A binder to this site on the DUF6894 domain-containing protein from Alphaproteobacteria had to suit several kinds of chemistry at once: a helix bearing positive arginines, a strand offering nonpolar side chains and exposed backbone, and a pair of negative glutamates just beyond it.

Target sequence: MAQYFLHVHNGTGFTRDEEGQDFADLTAARIGAIDGIRSILSEEVRSGALDLAGQVEVTDAAGHIALTLPFEEAVEIHRRSTTIEESL

Starting nanobody: QLQLVESGGGLVQAGGSLRLSCTASGSVWEMGWFRQGPGKEREFVAYIYVKSGRTYYADSVKGRFTISRDNAKNTLYLQMNSLKSEDTAVYYCAAYASRDYPEQVWGKGTRVTVSS

In silico complex, binder last:
């Protein structure tokens, strides 16, 4: 078990995780960060927006960065073939 | 099974440079370098996301270390410049084979010793 803090950088600024959470390991914290990003993006979509420019910064209790996960890495964007549409 | 093999470690004088390599045996989603110094916990050094090419660095190495990747060779690099004695550590390559698969794979490590 290890304590990690999942801080959010996005279009509205920086949101510090003051409480932190116990995870089994860094992989578990990474999965938690992925889930958190997907929750943030789903709320934005409900408001008609999708901004992939953010990231989650995962730190230990001492504040050392253990992982940085950009929003765009937490989802996969699928489009139909763009060959016709992109030329417009 | 995904395997990672590091190389390029050695003895180097402070202020010098060294390049580490890590070759992966299969597909990877993201790769990075971690290090463990004498009597210290393993710490993050640098990370790269393979598809986007985005890179991230620990504050202690920003401006001195550069992570990069040769996709054709499935090989990750760490160029270490302006080396300091506190960079002395065993350097580990780590990777995830896919975004949602919850297993991080580690290499056996390569030792870097920086003499003053």
């Amino acid at each position: 078990m290890a304590q990690y803090f999942l801080h959010v950088h996005n279009g509205t600024g920086f949101t510090r995780d003051e409480e932190g959470q116990d995870f089994a390991d860094l992989t578990a914290a990474r999965i938690g960060a992925i889930d958190g990003i997907r929750s943030i993006l789903s709320e934005e979509v409900r408001s008609g927006a999708l901004d992939l420019a953010g990231q989650v910064e995962v730190t230990d209790a001492a504040g050392h960065i253990a992982l940085t996960l950009p929003f765009e890495e937490a989802v996969e964007i699928h489009r139909r073939s763009t060959t016709i549409e992109e030329s417009l | 099974q995904l395997q990672l093999v590091e190389s390029g470690g050695g003895l180097v004088q402070a202020g010098g440079s060294l390049r580490l390599s890590c070759t992966a045996s299969g597909s990877v989603w993201e790769m990075g370098w971690f290090r463990q110094g004498p009597g210290k916990e393993r710490e993050f050094v640098a990370y790269i996301y393979v598809k986007s090419g985005r890179t991230y660095y620990a504050d202690s190495v920003k401006g001195r270390f550069t992570i990069s990747r040769d996709n054709a060779k499935n090989t990750l690099y760490l160029q270490m410049n302006s080396l300091k004695s506190e960079d002395t550590a065993v350097y580990y390559c780590a990777a995830y084979a896919s975004r949602d698969y919850p297993e991080q794979v580690w290499g056996k490590g390569t030792r870097v010793t920086v003499s003053s």

All structures and binding effects described here were computed, and none was measured. Residues are numbered sequentially along each chain, not by an antibody scheme.

At the start, the binder's F44, Y47, Y49 and Y56 lay along the target's strand, while its S52 and R54 met the glutamates. Binder residues E30, F34, Y96, R99 and D100 faced the helix. Each step made one or two swaps in the template, the best binder up to that point.

## Step 1: Y49->I and R99->Y

With Y49->I and R99->Y, predicted binding deteriorated sharply relative to the template. Y49 had hydrogen-bonded to the backbone of target T68 and rested against L69, P70 and E73, while R99 had bonded to target R30 and the V75 backbone. The variant could not be placed reliably, and neither swap could be blamed alone.

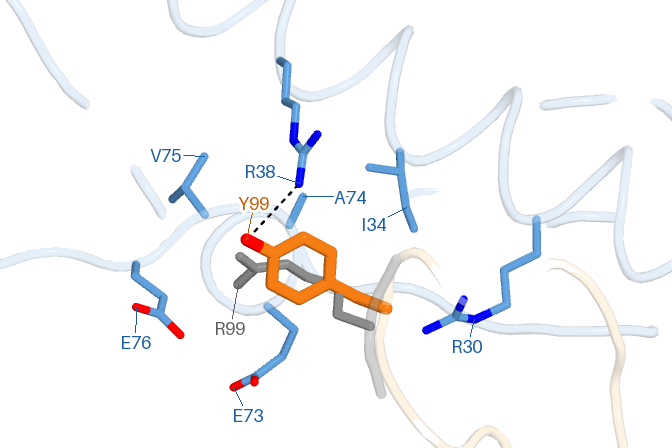
R99->Y near target R30, R38, A74 and V75, with the old side chain gray, the new one orange and target residues blue. Only one of the repeated predictions is pictured each time, with dashes for its possible hydrogen bonds; the text goes by what most predictions agree on, which may be fewer bonds.

## Step 2: R99->P

The computed effect of R99->P was a large decrease in binding. Arginine had sat near the like charge of target R38, but it had also touched A74 and V75. Proline removed the charge at the likely cost of constraining the binder's loop, and no dependable pose emerged.

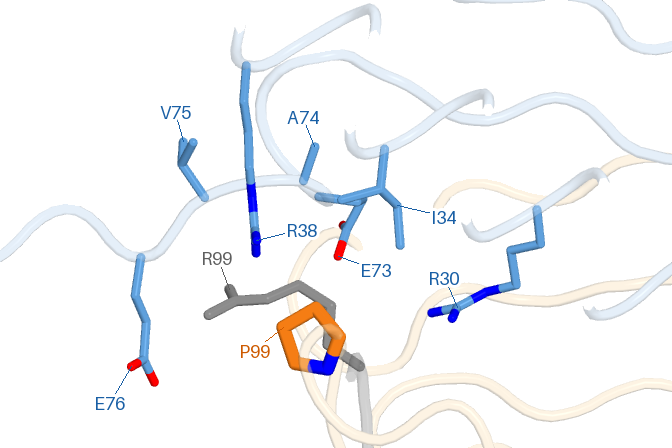
R99->P beside target R30, R38, A74 and V75.

## Step 3: Y56->T

Introduced into the binder, Y56->T lowered the predicted affinity. The ring had covered T68 and P70 on the target's strand. Threonine was probably too short to span them, although its placement remained uncertain.

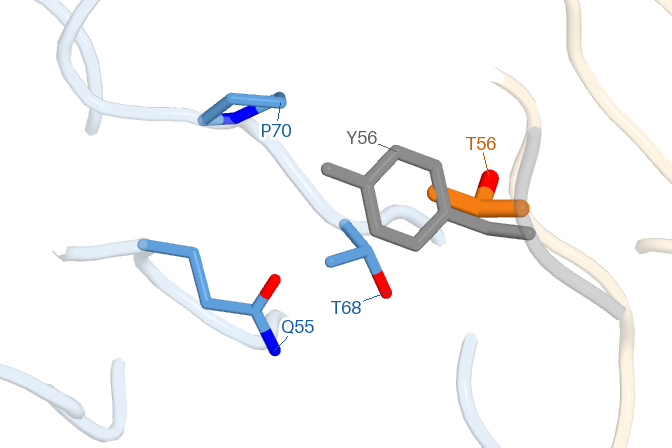
Y56->T with target Q55, T68 and P70.

## Step 4: Y49->R and P102->G

The variant with Y49->R and P102->G was predicted to bind about as well as the template, which was retained. R49 gave up the strand for a salt bridge to target E73 and a hydrogen bond to its backbone. G102 lost proline's faint contact with target T27 and I31.

The binder also shifted: its F34 and F44 left the target, its W29 and K51 reached target E76, and its Y47 met target R30. The new contacts may have offset the lost ones.

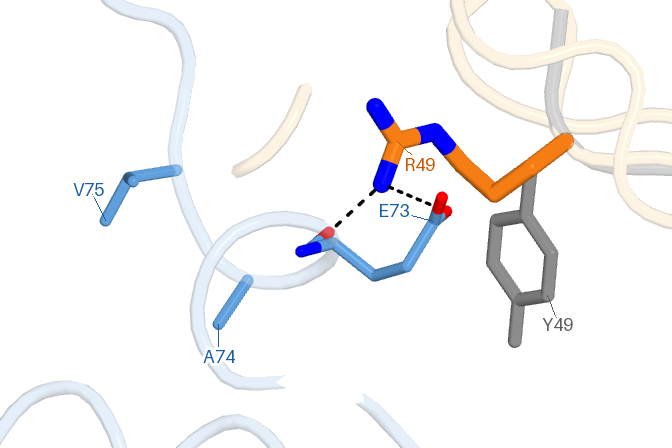
Y49->R near target E73, A74 and V75, with the old binder overlaid on the new pose.

## Step 5: R99->Y and Q104->S

Evaluated together, R99->Y and Q104->S gave much weaker modelled binding and no trustworthy pose. Q104 had only grazed target L26 and T27, whereas R99 had engaged R30, A74 and V75. Suspicion therefore fell on the bulky ring at 99, though it was never tested alone.

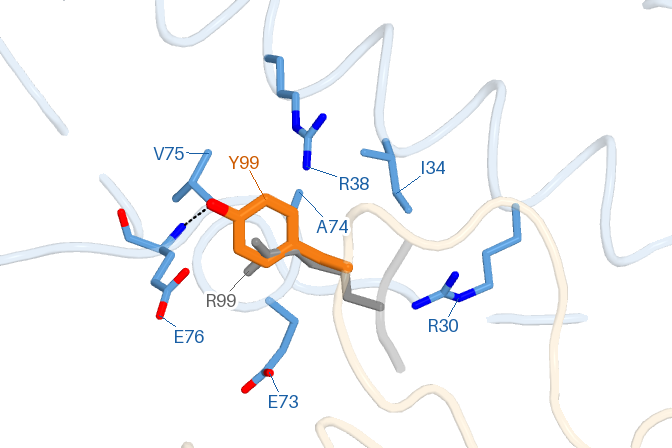
R99->Y among target R30, I34, R38 and V75.

## Step 6: W29->H and R99->V

With W29->H and R99->V, predicted binding improved greatly, and both swaps entered the template. Tryptophan had merely brushed target R30 and E73, but histidine lay against E73 and hydrogen-bonded to both its side chain and its backbone. Binder S52 gained a backbone hydrogen bond to the same glutamate.

V99 let go of target V75 but kept the backbone bond to R30 and the contact with A74, without placing a positive charge near R38. Better polar pairing and reduced repulsion were both plausible causes, and their shares could not be separated.

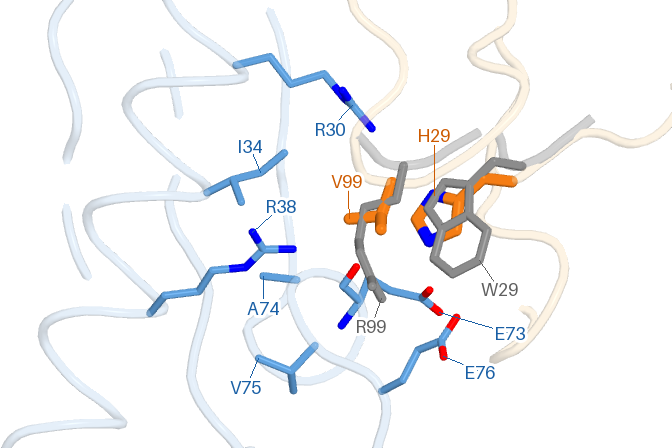
W29->H and R99->V with target R30, R38, E73 and A74.

## Step 7: V99->P and Q104->E

For V99->P and Q104->E, the computed change in binding was a steep decrease. Valine had held target R30 and A74, while Q104 had been at the fringe, near L26 and T27. Without a reliable pose, the new contacts could not be read.

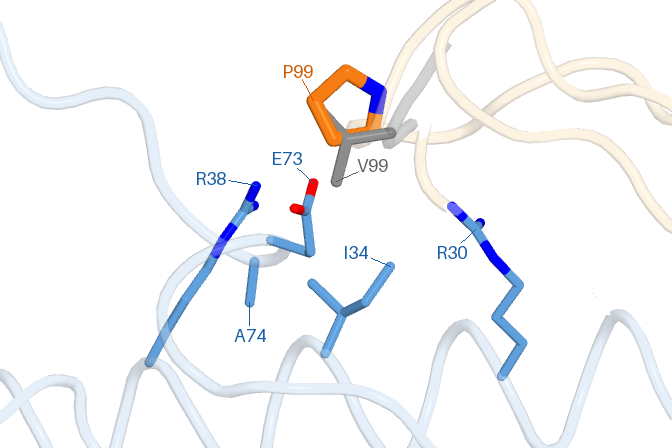
V99->P near target R30, I34 and A74.

## Step 8: V99->P

Introduced alone, V99->P severely compromised the predicted affinity, so proline was enough to account for the previous loss. Its backbone still bonded to target R30, but the contact with A74 disappeared. The ring, tied back onto its own backbone, presumably could not present a nonpolar surface where valine had.

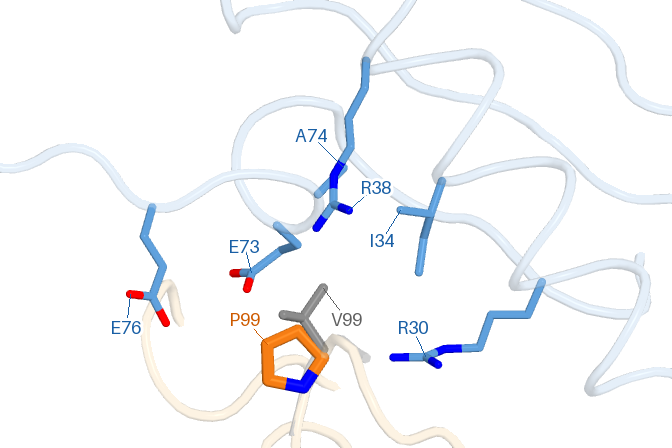
V99->P with target R30, R38, A74 and E76.

## Step 9: Y49->L and R54->Q

The variant carrying Y49->L and R54->Q was expected to bind far worse, and its position on the target was unresolved. Leucine lacked a hydroxyl to bond with the backbone of target T68, and neutral glutamine could not preserve the salt bridge to E72. Either loss could have mattered.

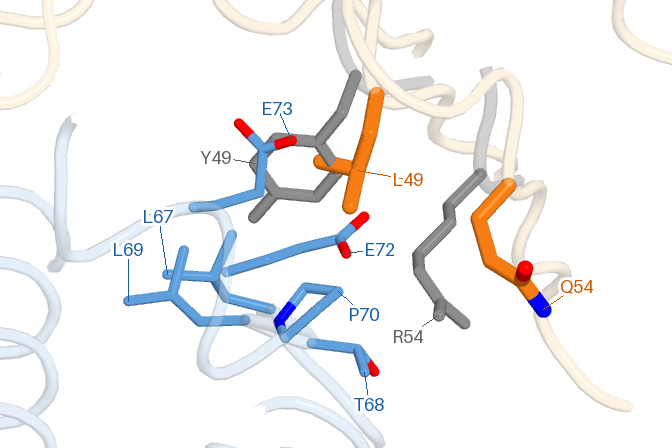
Y49->L and R54->Q facing target T68, P70, E72 and E73.

## Step 10: P102->D

On evaluation, P102->D gave weaker predicted binding than the template. Proline had skimmed target T27, aspartate skimmed T27 and I31, and binder Y101 even gained a backbone hydrogen bond to target R30. These contacts did not explain the decline.

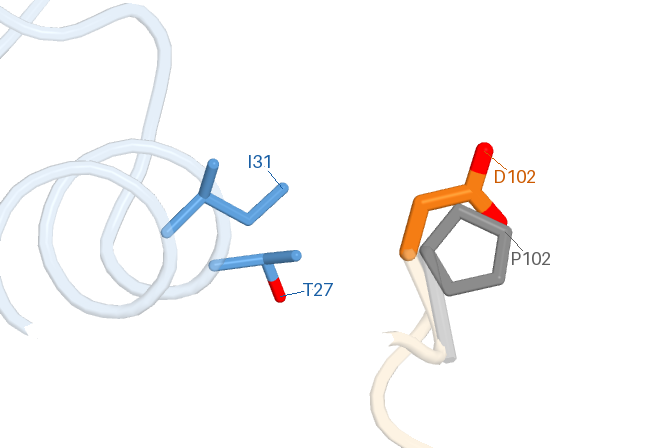
P102->D beside target T27 and I31.

## Step 11: Y96->R

With Y96->R, modelled binding deteriorated greatly. Tyrosine had hydrogen-bonded to target T27 and leaned on T27 and R30. Arginine still touched R30, but brought two positive charges together.

Binder Y56, Y101 and P102 gained hydrogen bonds, yet F34 and Y47 lost target L26 and L67, and H29 lost its bond to the target's E73 backbone. Local repulsion may thus have unsettled the wider interface.

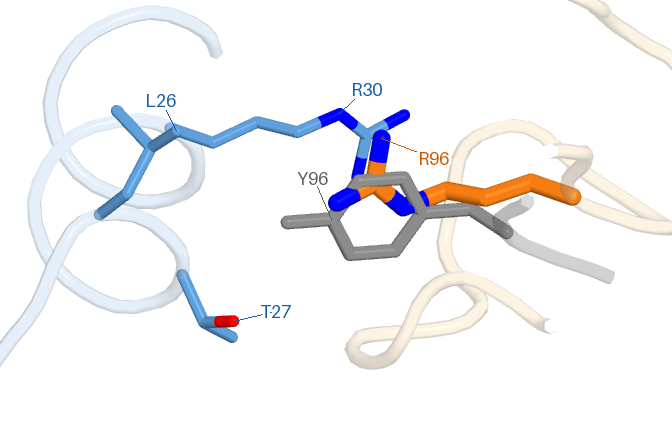
Y96->R against target L26, T27 and R30.

## Step 12: Y49->T

The predicted result of Y49->T was a large decrease in binding, with no credible pose. Threonine had a hydroxyl, but probably lacked the reach to bond with the backbone of target T68 or to cover L69, P70 and E73. A need for length and a polar tip would also fit the isoleucine, leucine and arginine variants.

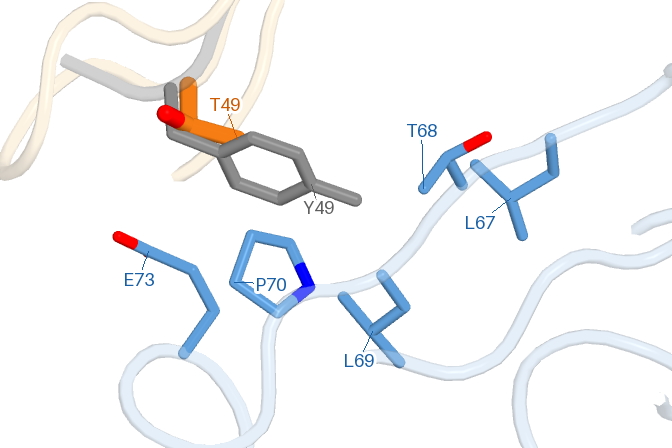
Y49->T alongside target T68, L69, P70 and E73.

## Step 13: E30->D and Q104->S

Introduced together, E30->D and Q104->S roughly conserved the computed affinity and were not carried forward. The binder's shorter D30 still formed the salt bridge to target R30, and S104 stayed marginal near T27. Charge seemed to matter more than length at binder position 30.

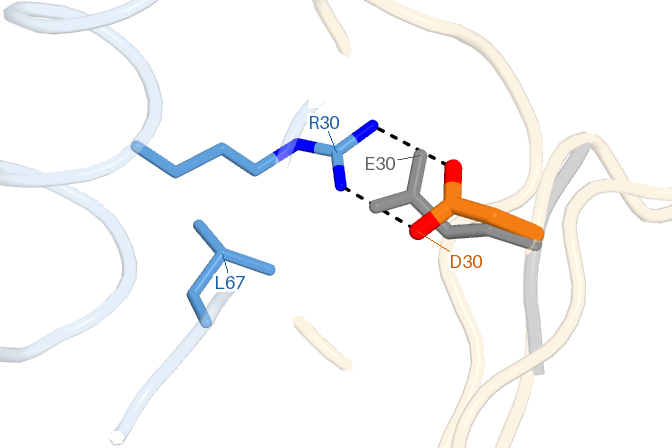
E30->D with target R30 and L67.

## Step 14: K51->Y and S98->E

The K51->Y and S98->E variant was predicted to bind far worse. Position 51 hardly reached target E73 with either side chain. E98 lost the backbone hydrogen bond that serine had made to target R30, and binder F34 lost target L26. An acid near an arginine did not guarantee a salt bridge, though neither swap was isolated as the cause.

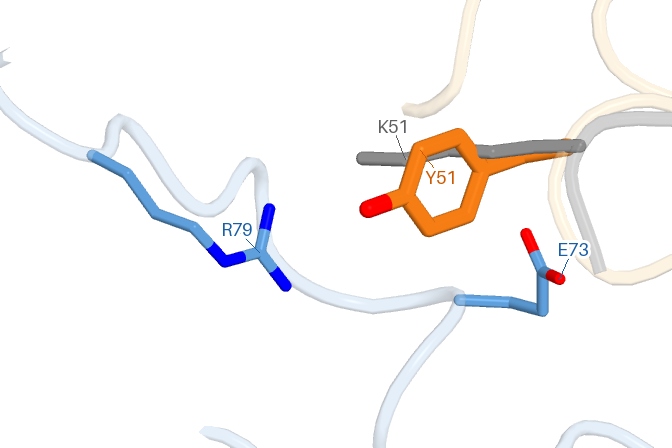
K51->Y near target E73 and R79.

## Step 15: Y101->S

Evaluated alone, Y101->S gave stronger predicted binding and joined the template. Tyrosine had made only glancing contact with target R30, and serine made similarly light contact with T27 and R30. Shedding a poorly used ring may have eased the loop's fit, but the contacts gave no clear reason.

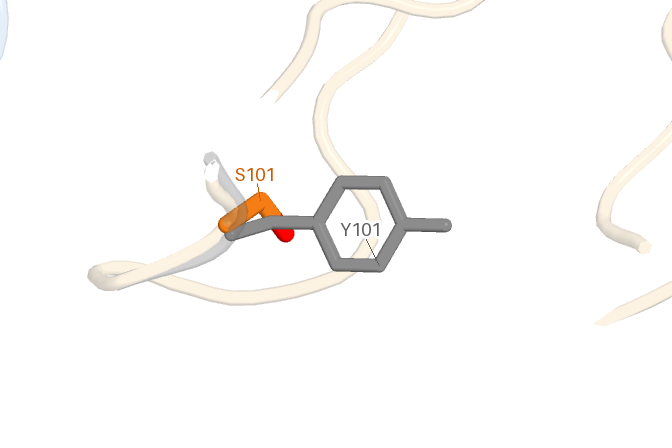
Y101->S, with no target residue close enough to be drawn.

## Step 16: R54->K and P102->L

With R54->K and P102->L, computed binding improved, and the template took both swaps. Lysine preserved arginine's contacts with target P70 and E72, including the salt bridge. L102 lightly touched target I31 as well as T27. A nonpolar side chain might have suited I31 better than aspartate had, but the gain could not be assigned to either swap.

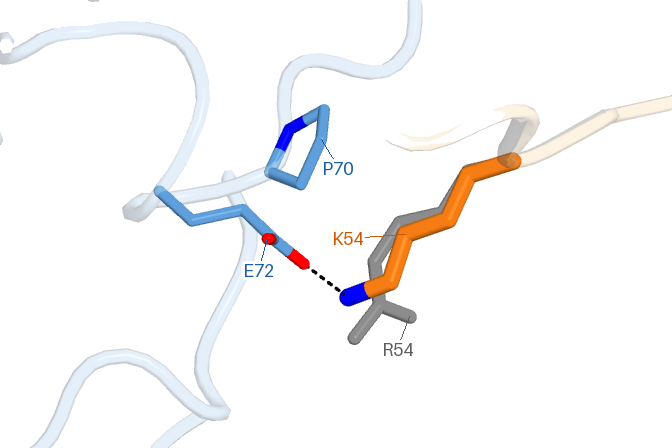
R54->K beside target P70 and E72.

## Step 17: V99->M

For V99->M, the predicted change in binding was essentially none, so valine stayed. Methionine kept the backbone bond to target R30 and reached V75 as well as A74, while binder S101 gained a backbone bond to R30. The added contacts brought no evident benefit.

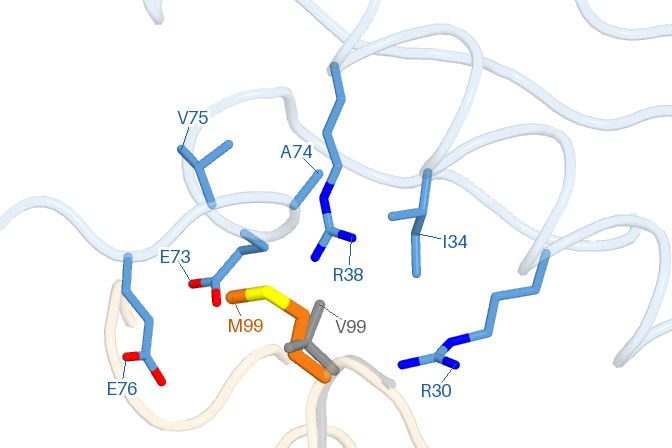
V99->M among target R30, R38, A74 and V75.

## What the predictions favored

The best design came from step 16 and carried W29->H, R54->K, R99->V, Y101->S and P102->L. Its interface was modelled with confidence, and it was predicted to bind far better than the start.

Final nanobody: QLQLVESGGGLVQAGGSLRLSCTASGSVHEMGWFRQGPGKEREFVAYIYVKSGKTYYADSVKGRFTISRDNAKNTLYLQMNSLKSEDTAVYYCAAYASVDSLEQVWGKGTRVTVSS

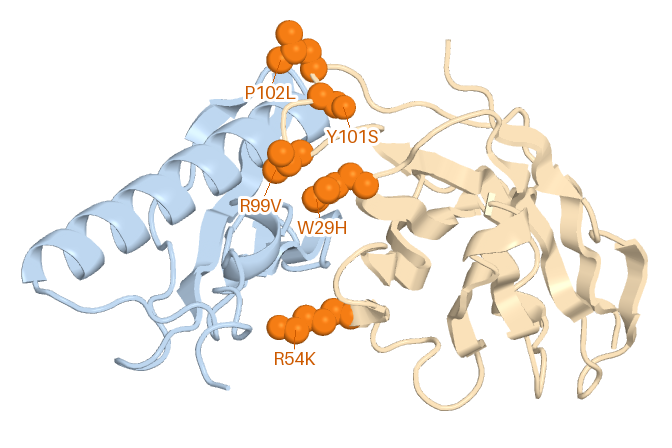
The final complex, with the target pale blue, the binder pale orange and side chains that differ from the start as orange spheres.

Along the target's strand, the predictions favored tyrosines at binder positions 49 and 56, accompanied by the unvaried F44 and Y47. The target's glutamates were matched by a positive side chain at 54 for E72, and by the hydrogen-bonding H29 and S52 for E73.

Against the helix, the favored binder offered either acid at 30 and the backbones of S98 and V99 to target R30, Y96 to target T27, F34 to target L26 and D100 to target R38. Position 99 did best with valine or methionine beside target A74. At the rim, serine was preferred to tyrosine at 101, and leucine was accommodated at 102.

The predictions argued against proline at 99, threonine at 49 or 56, arginine at 96 and aspartate at 102. Tyrosine at 99 or 51, isoleucine or leucine at 49, glutamine at 54 and glutamate at 98 also looked unfavorable, though only on the evidence of paired swaps.